The target is an N-acetyltransferase from Micrococcales.

Target sequence: MEITVVHDPDLELFEARSSAGDRVGDVTYRRDGDVWDLVGTHVPPELGGRGIASAMLRDVLAQIRAVDGKVRPTCPFVVAYLDRHPDEATRV

Starting minibinder: GSYPWPGPIAEYSAIDKKTGKKAEIKVYAKLENGKVTKLMLIIMFEDGKDGPNPDAIEISDVTPDEVEEKIEEALNKIKERKPDLEIKKQ

Structure prediction before any mutation:
């Protein structure tokens, strides 16, 4: 599924929108210096099974890498994703 | 690090009857003061371009006595979207 992920630093989240412009999910975090503690992955149940959570997280991780960030995977979805894709983040 | 998402508290196997592709569904609970407040269902397909990546559904505002009901509701929504998916509890 094609999505656009936009970082909102004031709300401490990354928002995903579909190609039609609808909001389809978000990833919430807390910062501790260069560590991005990813604390929540929010995809509504009615949108589940479409690969949104993984597509969204892949983009989030790329944005964190672009600023040399490290990831603490508090959210269990982030753990599951990084177990399968360990090269996509510097995990703390 | 250590986190308050003990689990998985439930596991399911799944097979798409049309494609033969297999998936696992794992359910995690978030505990606050020893009591469940949220659930997360993580869906992982074994194979295919969309299959290796996990997917997630988060359910908020869950009380301990609602856990089984909320899991069943979420599984039914998955089946509505993928009617060929056969899901069995492990």
């Amino acid at each position: 599924m094609e999505i656009t992920v936009v970082h909102d630093p004031d709300l401490e989240l990354f928002e995903a929108r579909s190609s039609a412009g609808d909001r389809v999910g978000d990833v919430t975090y807390r910062r501790d210096g260069d560590v991005w503690d990813l604390v929540g992955t929010h995809v509504p149940p009615e949108l589940g099974g479409r690969g949104i959570a993984s597509a969204m997280l892949r983009d989030v991780l790329a944005q964190i890498r672009a600023v040399d960030g490290k990831v603490r995977p508090t959210c269990p979805f982030v753990v599951a994703y990084l177990d399968r894709h360990p090269d996509e983040a510097t995990r703390v | 690090g250590s986190y308050p998402w003990p689990g998985p508290i439930a596991e399911y196997s799944a097979i798409d009857k049309k494609t033969g592709k297999k998936a696992e569904i794992k359910v995690y609970a978030k505990l606050e003061n020893g009591k469940v407040t949220k659930l997360m269902l993580i869906i992982m397909f074994e194979d295919g371009k969309d299959g290796p990546n996990p997917d997630a559904i988060e359910i908020s505002d869950v009380t301990p006595d609602e856990v089984e009901e909320k899991i069943e509701e979420a599984l039914n929504k998955i089946k509505e979207r993928k009617p060929d998916l056969e899901i069995k509890k492990q």

All structures and binding effects described here are computed predictions, not measurements.

## Round 1: Y28S/M40L

On neighboring binder strands, Y28 rests against target P76, while M40 spans target C75, P76 and F77. The predicted effect is neutral, so the starting design remains the current lead. Both replacements touch P76, and although L40 loses the other contacts, this patch seems to tolerate smaller side chains.

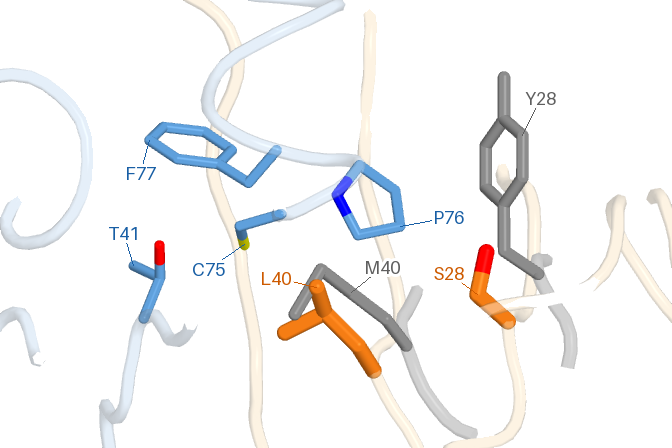
Y28S/M40L near target C75, P76 and F77, with old side chains in gray, new ones in orange and target residues in blue. Each close-up shows one of several predicted models, with close polar atoms joined by dashes; only those that persist from model to model count as bonds in the text.

## Round 2: W5Y/P52A

In the binder's loops, W5 leans on target P76 and the P52 backbone hydrogen-bonds to target R84. Predicted binding hardly moves, and the lead stays. Y5 still meets P76, as aromatic rings often do with proline. A52 only grazes R84, suggesting that hydrogen bond is dispensable.

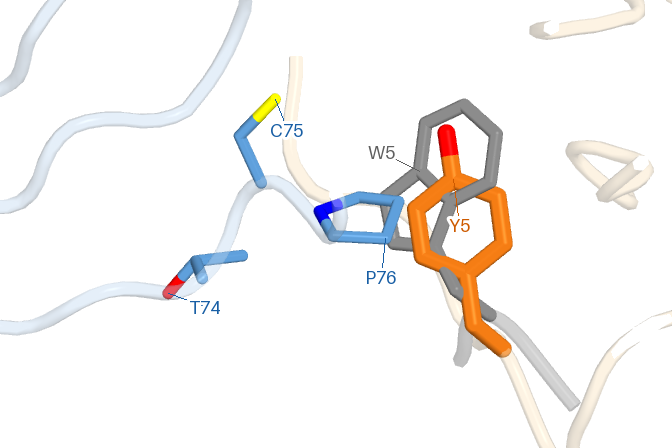
W5Y beside target T74, C75 and P76.

## Round 3: D55Y/I57T

On the binder's fourth strand, D55 hydrogen-bonds to the backbone of target G49, R50, G51 and A53, and I57 touches target P45 and G48. The predicted effect is negative, and the pair is dropped. The variant has no reliable placement on the target, possibly because tyrosine cannot reproduce aspartate's bonds, though I57T may contribute.

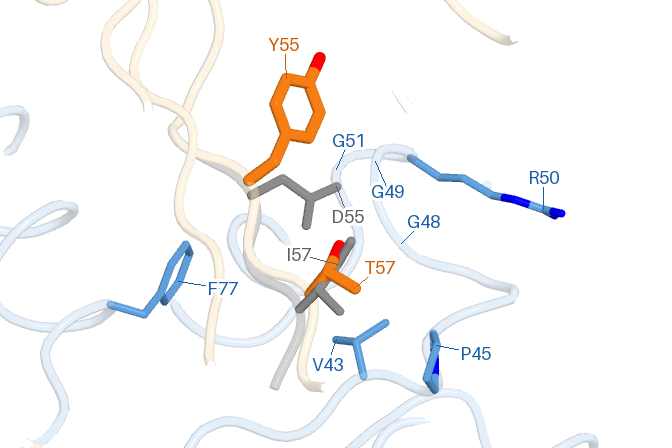
D55Y/I57T near target P45 and the G48–G51 loop.

## Round 4: P54K/D55S

Binder P54 sits against target F77 and Y81, its backbone bonded to target S54, while D55 holds the target's glycine-rich loop. Here the predicted effect is strongly negative, and the lead is unchanged. The binding position again becomes uncertain. Losing either proline's rigid nonpolar ring or aspartate's charge could be responsible.

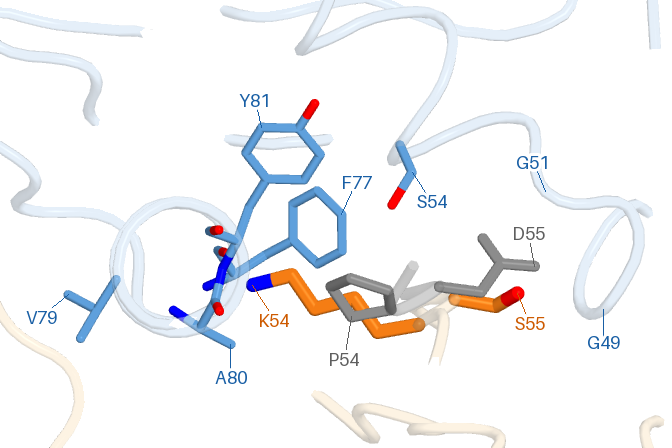
P54K/D55S laid onto the earlier design's pose, near target G49, G51, S54, F77 and Y81.

## Round 5: D55N

This mutation swaps the binder carboxylate gripping the target's G49–G51 backbone for a similarly sized amide. Its predicted effect is strongly negative, and D55 stays. No dependable complex emerges. With shape nearly preserved, the likely cause is chemistry: backbone NH groups at the start of a helix favor a negatively charged acceptor.

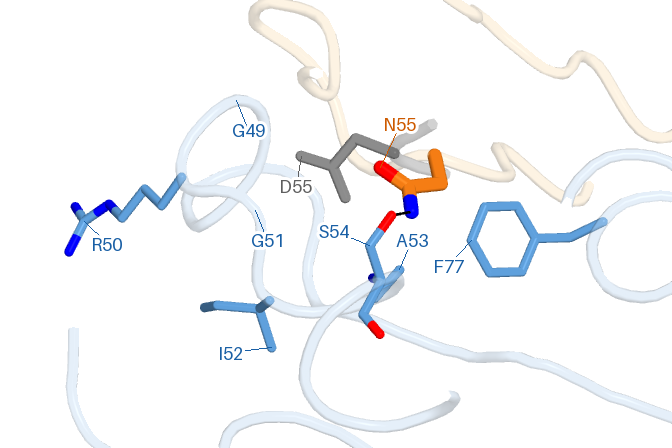
D55N beside target G49, R50, G51 and A53.

## Round 6: A56F

Binder A56, on the fourth strand, touches only target F77. The predicted effect is positive, making A56F the current lead. The new ring reaches target T41 and A53 as well as F77. It probably fills space that alanine left empty, outweighing the contacts lost around target P45 and E46.

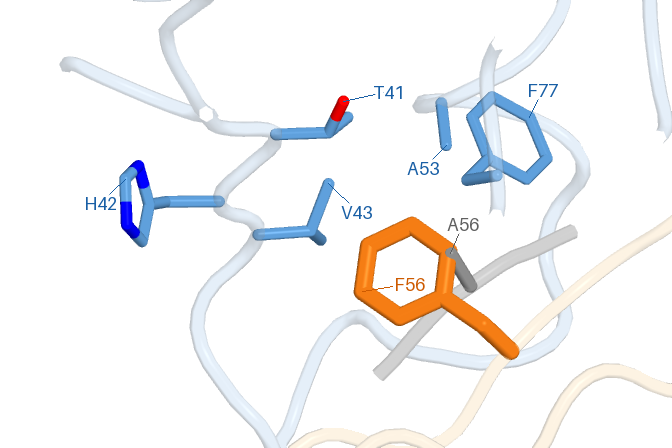
A56F among target T41, H42, V43, A53 and F77.

## Round 7: Y28L/D47W

Binder Y28 lies against target P76, and D47, in a loop, just brushes target R84. The pair is neutral in the predictions and is not kept. L28 retains the P76 contact, while W47 finds no lasting partner. Binder Y3 and P4 gain contact with target T74, perhaps offsetting losses at R84.

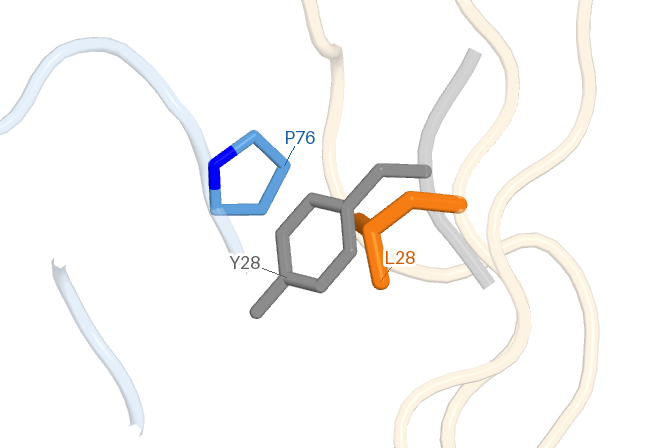
Y28L next to target P76.

## Round 8: D47E/N53P

Binder D47 skims target R84, while N53, also in a loop, touches target S54 and hydrogen-bonds to target H85. The predicted effect is positive, and both mutations join the lead. E47 remains marginal, and P53 keeps S54 but gives up the H85 bond. The T74 contacts return, yet they accompanied a neutral result last round. Proline may stiffen the loop, but the contacts offer no clear explanation.

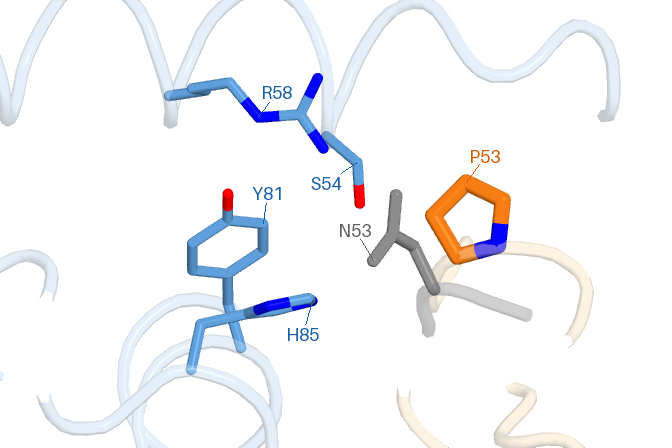
N53P near target S54, Y81 and H85.

## Round 9: K77I/K82F

In the current lead, neither K77, on the binder's helix, nor K82, in the following loop, touches the target consistently. A large positive effect is predicted, and the pair is carried forward. F82 settles against target G49, I77 grazes target P45, and binder E47 forms a salt bridge with target R84. Glycine leaves backbone exposed for a flat ring to cover, which may help, as may removing positive charge near target R50.

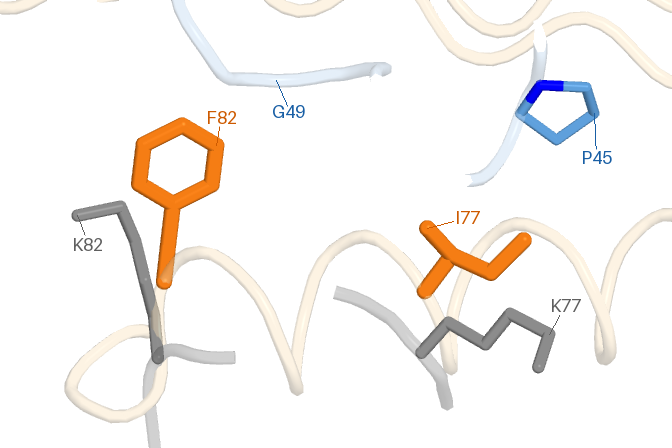
K77I/K82F near target P45 and G49, with the old binder laid onto the new pose.

## Round 10: W5F/I57Q

Binder W5 contacts target P76, and I57 lies against target G48. The predicted effect is strongly negative, so both are discarded. F5 loses steady contact, while Q57 hydrogen-bonds to the target's P45 backbone. That gain apparently cannot cover the losses, which include the bonds from binder Y3 to target T74 and binder E58 to target H42.

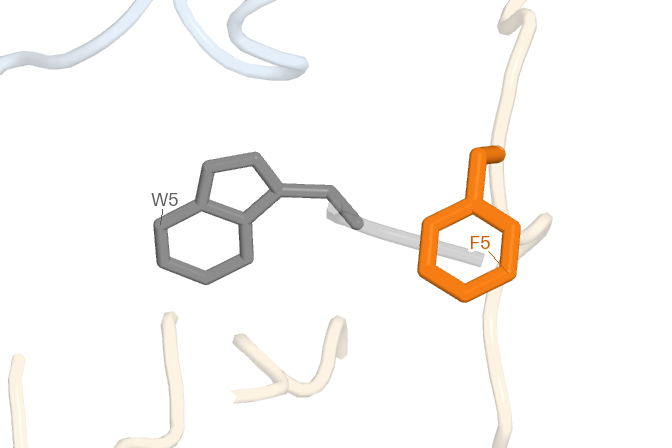
W5F, with the old binder laid onto the new pose and no target residue close enough to draw.

## Round 11: D55Y/F56Y

Binder D55 bonds to the target's G49–G51 backbone, and F56 now nestles among target T41, H42, V43, A53 and F77. Together the mutations have a large negative predicted effect, and the lead holds. Y56 keeps most contacts and adds bonds to target T41 and G49. Y55 merely rests against the loop, and given round 5, the missing carboxylate is the likelier cause.

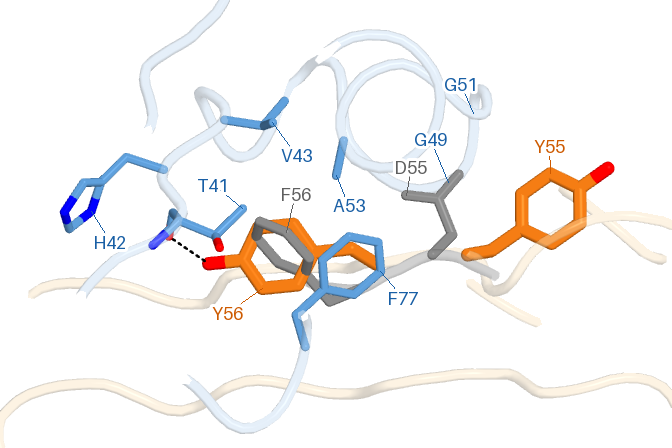
D55Y/F56Y near target T41, V43, G49, G51, A53 and F77.

## Round 12: Y28F/F45A

Binder Y28 touches target P76, while F45, on the third strand, bonds to target R84 through its backbone. The predicted effect is negative, and neither is adopted. Both contacts survive, but binder E47 loses its salt bridge. Since position 28 tolerated bigger changes, F45A is the stronger suspect, perhaps because the ring supports the nearby loop.

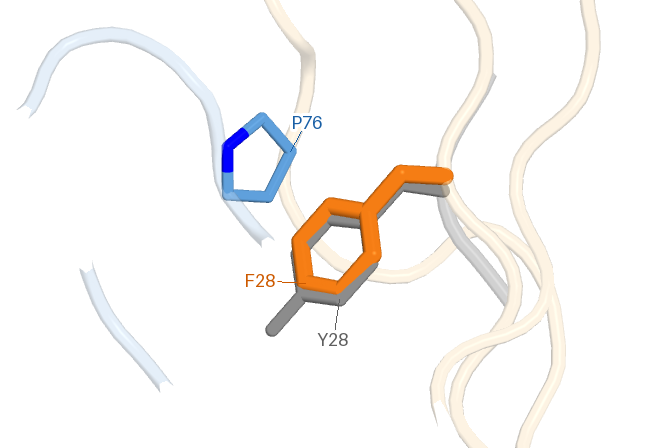
Y28F beside target P76.

## Round 13: I42W/R81D

On the third strand, binder I42 meets target P76 and F77. Helix residue R81 bonds to the target's G48 backbone and touches G49, close to the like-charged target R50. The predicted effect is strongly negative, leaving the lead intact. The variant cannot be placed with confidence. Tryptophan may crowd the interface, or aspartate may be too short to reach the loop.

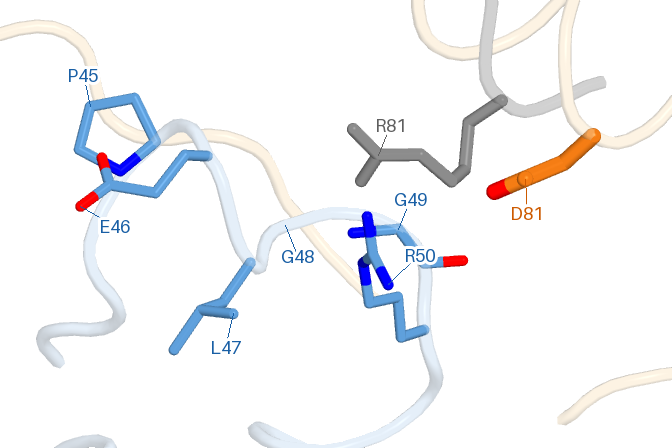
R81D near target G48, G49 and R50.

## Round 14: P53V/R81I

Binder P53 touches target S54, and R81 bonds to the target's G48 backbone. The pair is set aside with a strongly negative predicted effect. V53 keeps its contact, but I81 hardly reaches target G48 and G49, and binder E58 releases target H42. Isoleucine's inability to hydrogen-bond through its side chain may matter, as may a looser loop at 53.

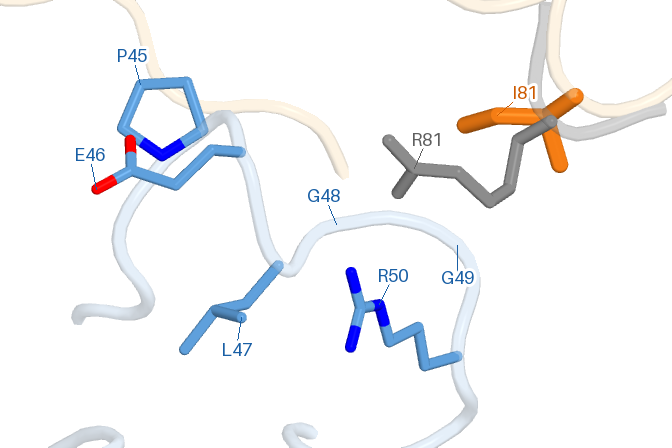
R81I facing target G48, G49 and R50.

## Round 15: E47Y/R81Y

Binder E47 pairs with target R84, while R81 reaches target G48 and G49. The predicted effect is neutral, so the lead stays. Y47 has no steady partner, suggesting the salt bridge is expendable. Y81 covers both glycines and bonds to the target's P45 backbone, hinting that reach and a hydrogen-bond donor matter more here than charge.

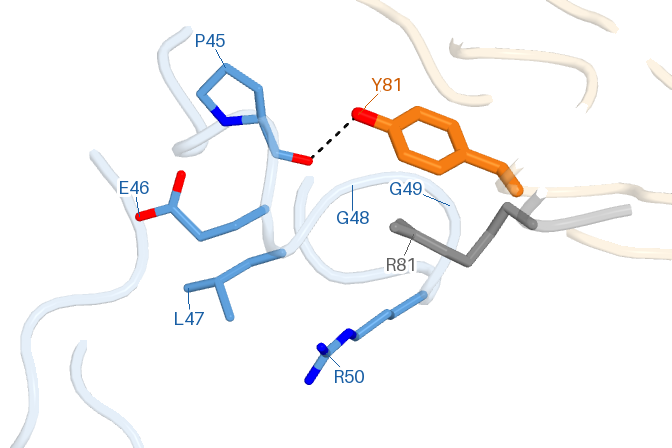
R81Y near target P45, G48 and G49.

## Round 16: F45K/I57L

The binder's F45 backbone bonds to target R84, and I57 touches target G48. Prediction gives a large negative effect, and both are rejected. K45 keeps the backbone bond, L57 shifts to target P45, and the salt bridge disappears. Lysine might repel R84, or leucine may suit the strand less well than isoleucine.

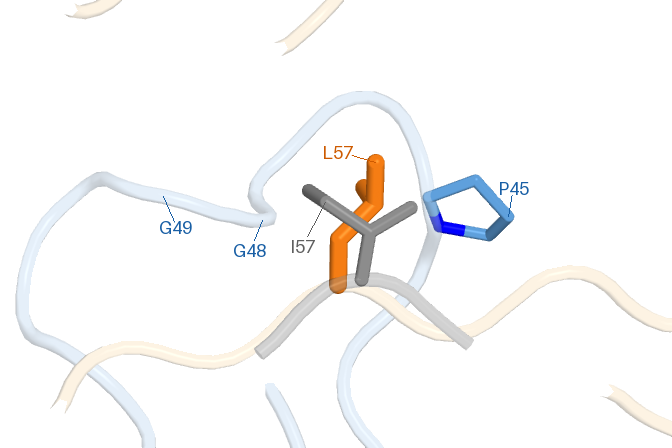
I57L near target P45, G48 and G49.

## Round 17: D55E/F56K

Binder D55 grips the target's G49–G51 backbone, beside F56 in its pocket. The predicted effect is strongly negative, and the lead is retained. E55 bonds only to G51, so the longer acid seems to fit poorly. K56 bonds to the target's T41 backbone but loses target H42 and V43, and puts a charge where a nonpolar ring sat.

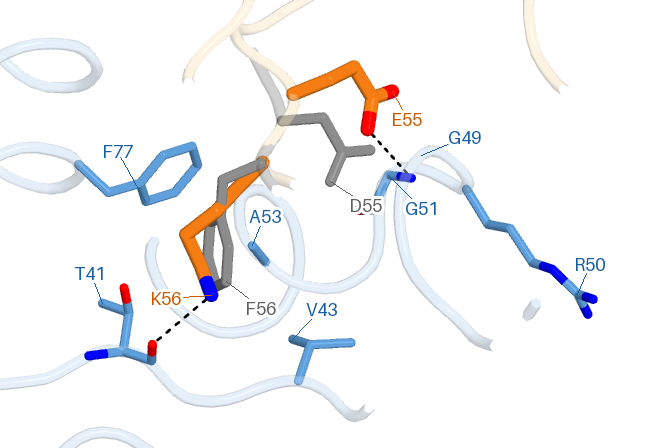
D55E/F56K near target T41, V43, G49, G51 and F77.

## Round 18: E58D/R81I

Binder E58, on the fourth strand, hydrogen-bonds to target H42, as R81 does to the target's G48 backbone. A strongly negative effect is predicted, so neither carries forward. D58 only brushes target T41, and I81 scarcely meets the glycines. Both replacements look too short, and the same bonds vanish as in round 14.

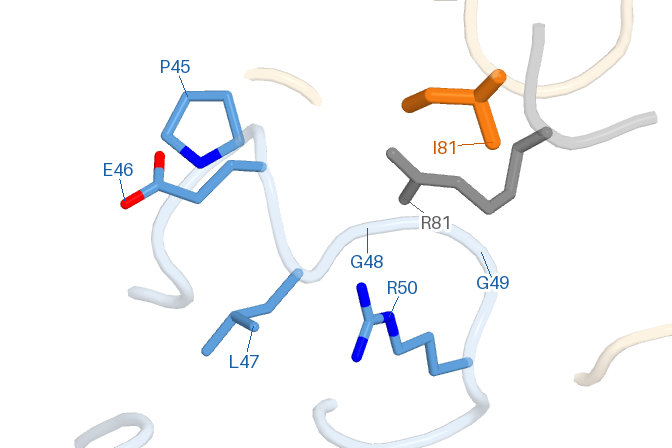
R81I beside target G48, G49 and R50.

## Round 19: F82T

Binder F82 covers target G49. The predicted effect is negative, and phenylalanine stays. T82 makes no lasting contact, and binder D55 loses its bonds to target R50 and G51. The ring may therefore help seat the aspartate, and it probably supplied part of round 9's gain.

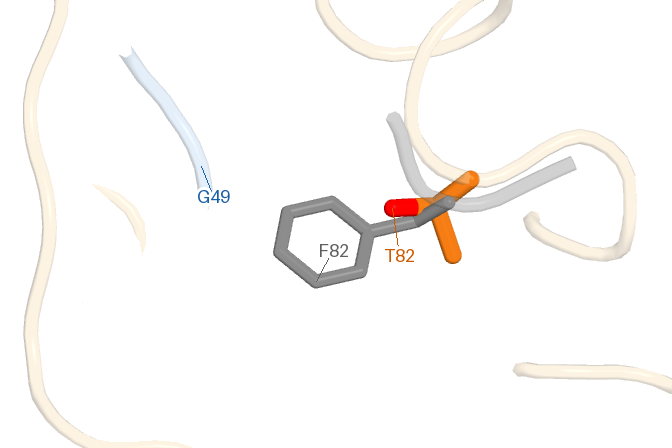
F82T near target G49.

## What this target wants

The best design comes from round 9. It carries D47E/N53P/A56F/K77I/K82F and is predicted to bind far better than the start, with a confidently modeled interface.

Final sequence: GSYPWPGPIAEYSAIDKKTGKKAEIKVYAKLENGKVTKLMLIIMFEEGKDGPPPDFIEISDVTPDEVEEKIEEALNIIKERFPDLEIKKQ

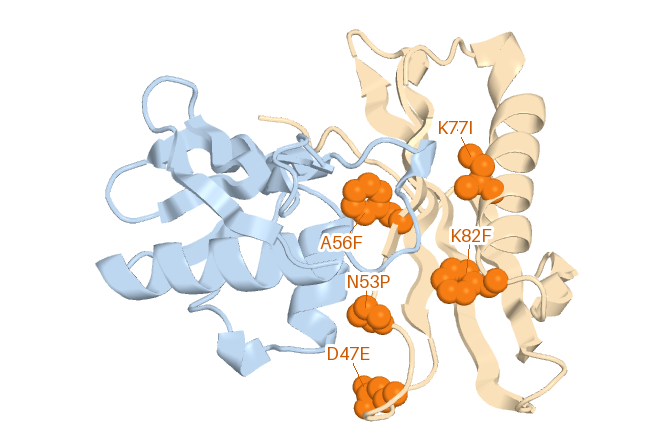
The final complex, with the target in pale blue, the binder in pale orange and side chains that differ from the start as orange spheres.

Above all, the predictions favor aspartate at binder position 55, bonded to the target's G49–G51 backbone. Every variant replacing it fares worse, even with asparagine. They also favor phenylalanine at 56, between target T41, V43, A53 and F77, and at 82, over target G49.

Evidence from paired mutations is less certain. It favors a long hydrogen-bond donor such as arginine or tyrosine at binder position 81, glutamate at 58 facing target H42, and keeping binder I42, F45, P53, P54 and I57. Binder positions 28, 40, 47 and 52 look more forgiving.

The main things to avoid are disturbing the aspartate, shrinking the rings beside it, and shortening side chains that reach the target's glycine-rich loop.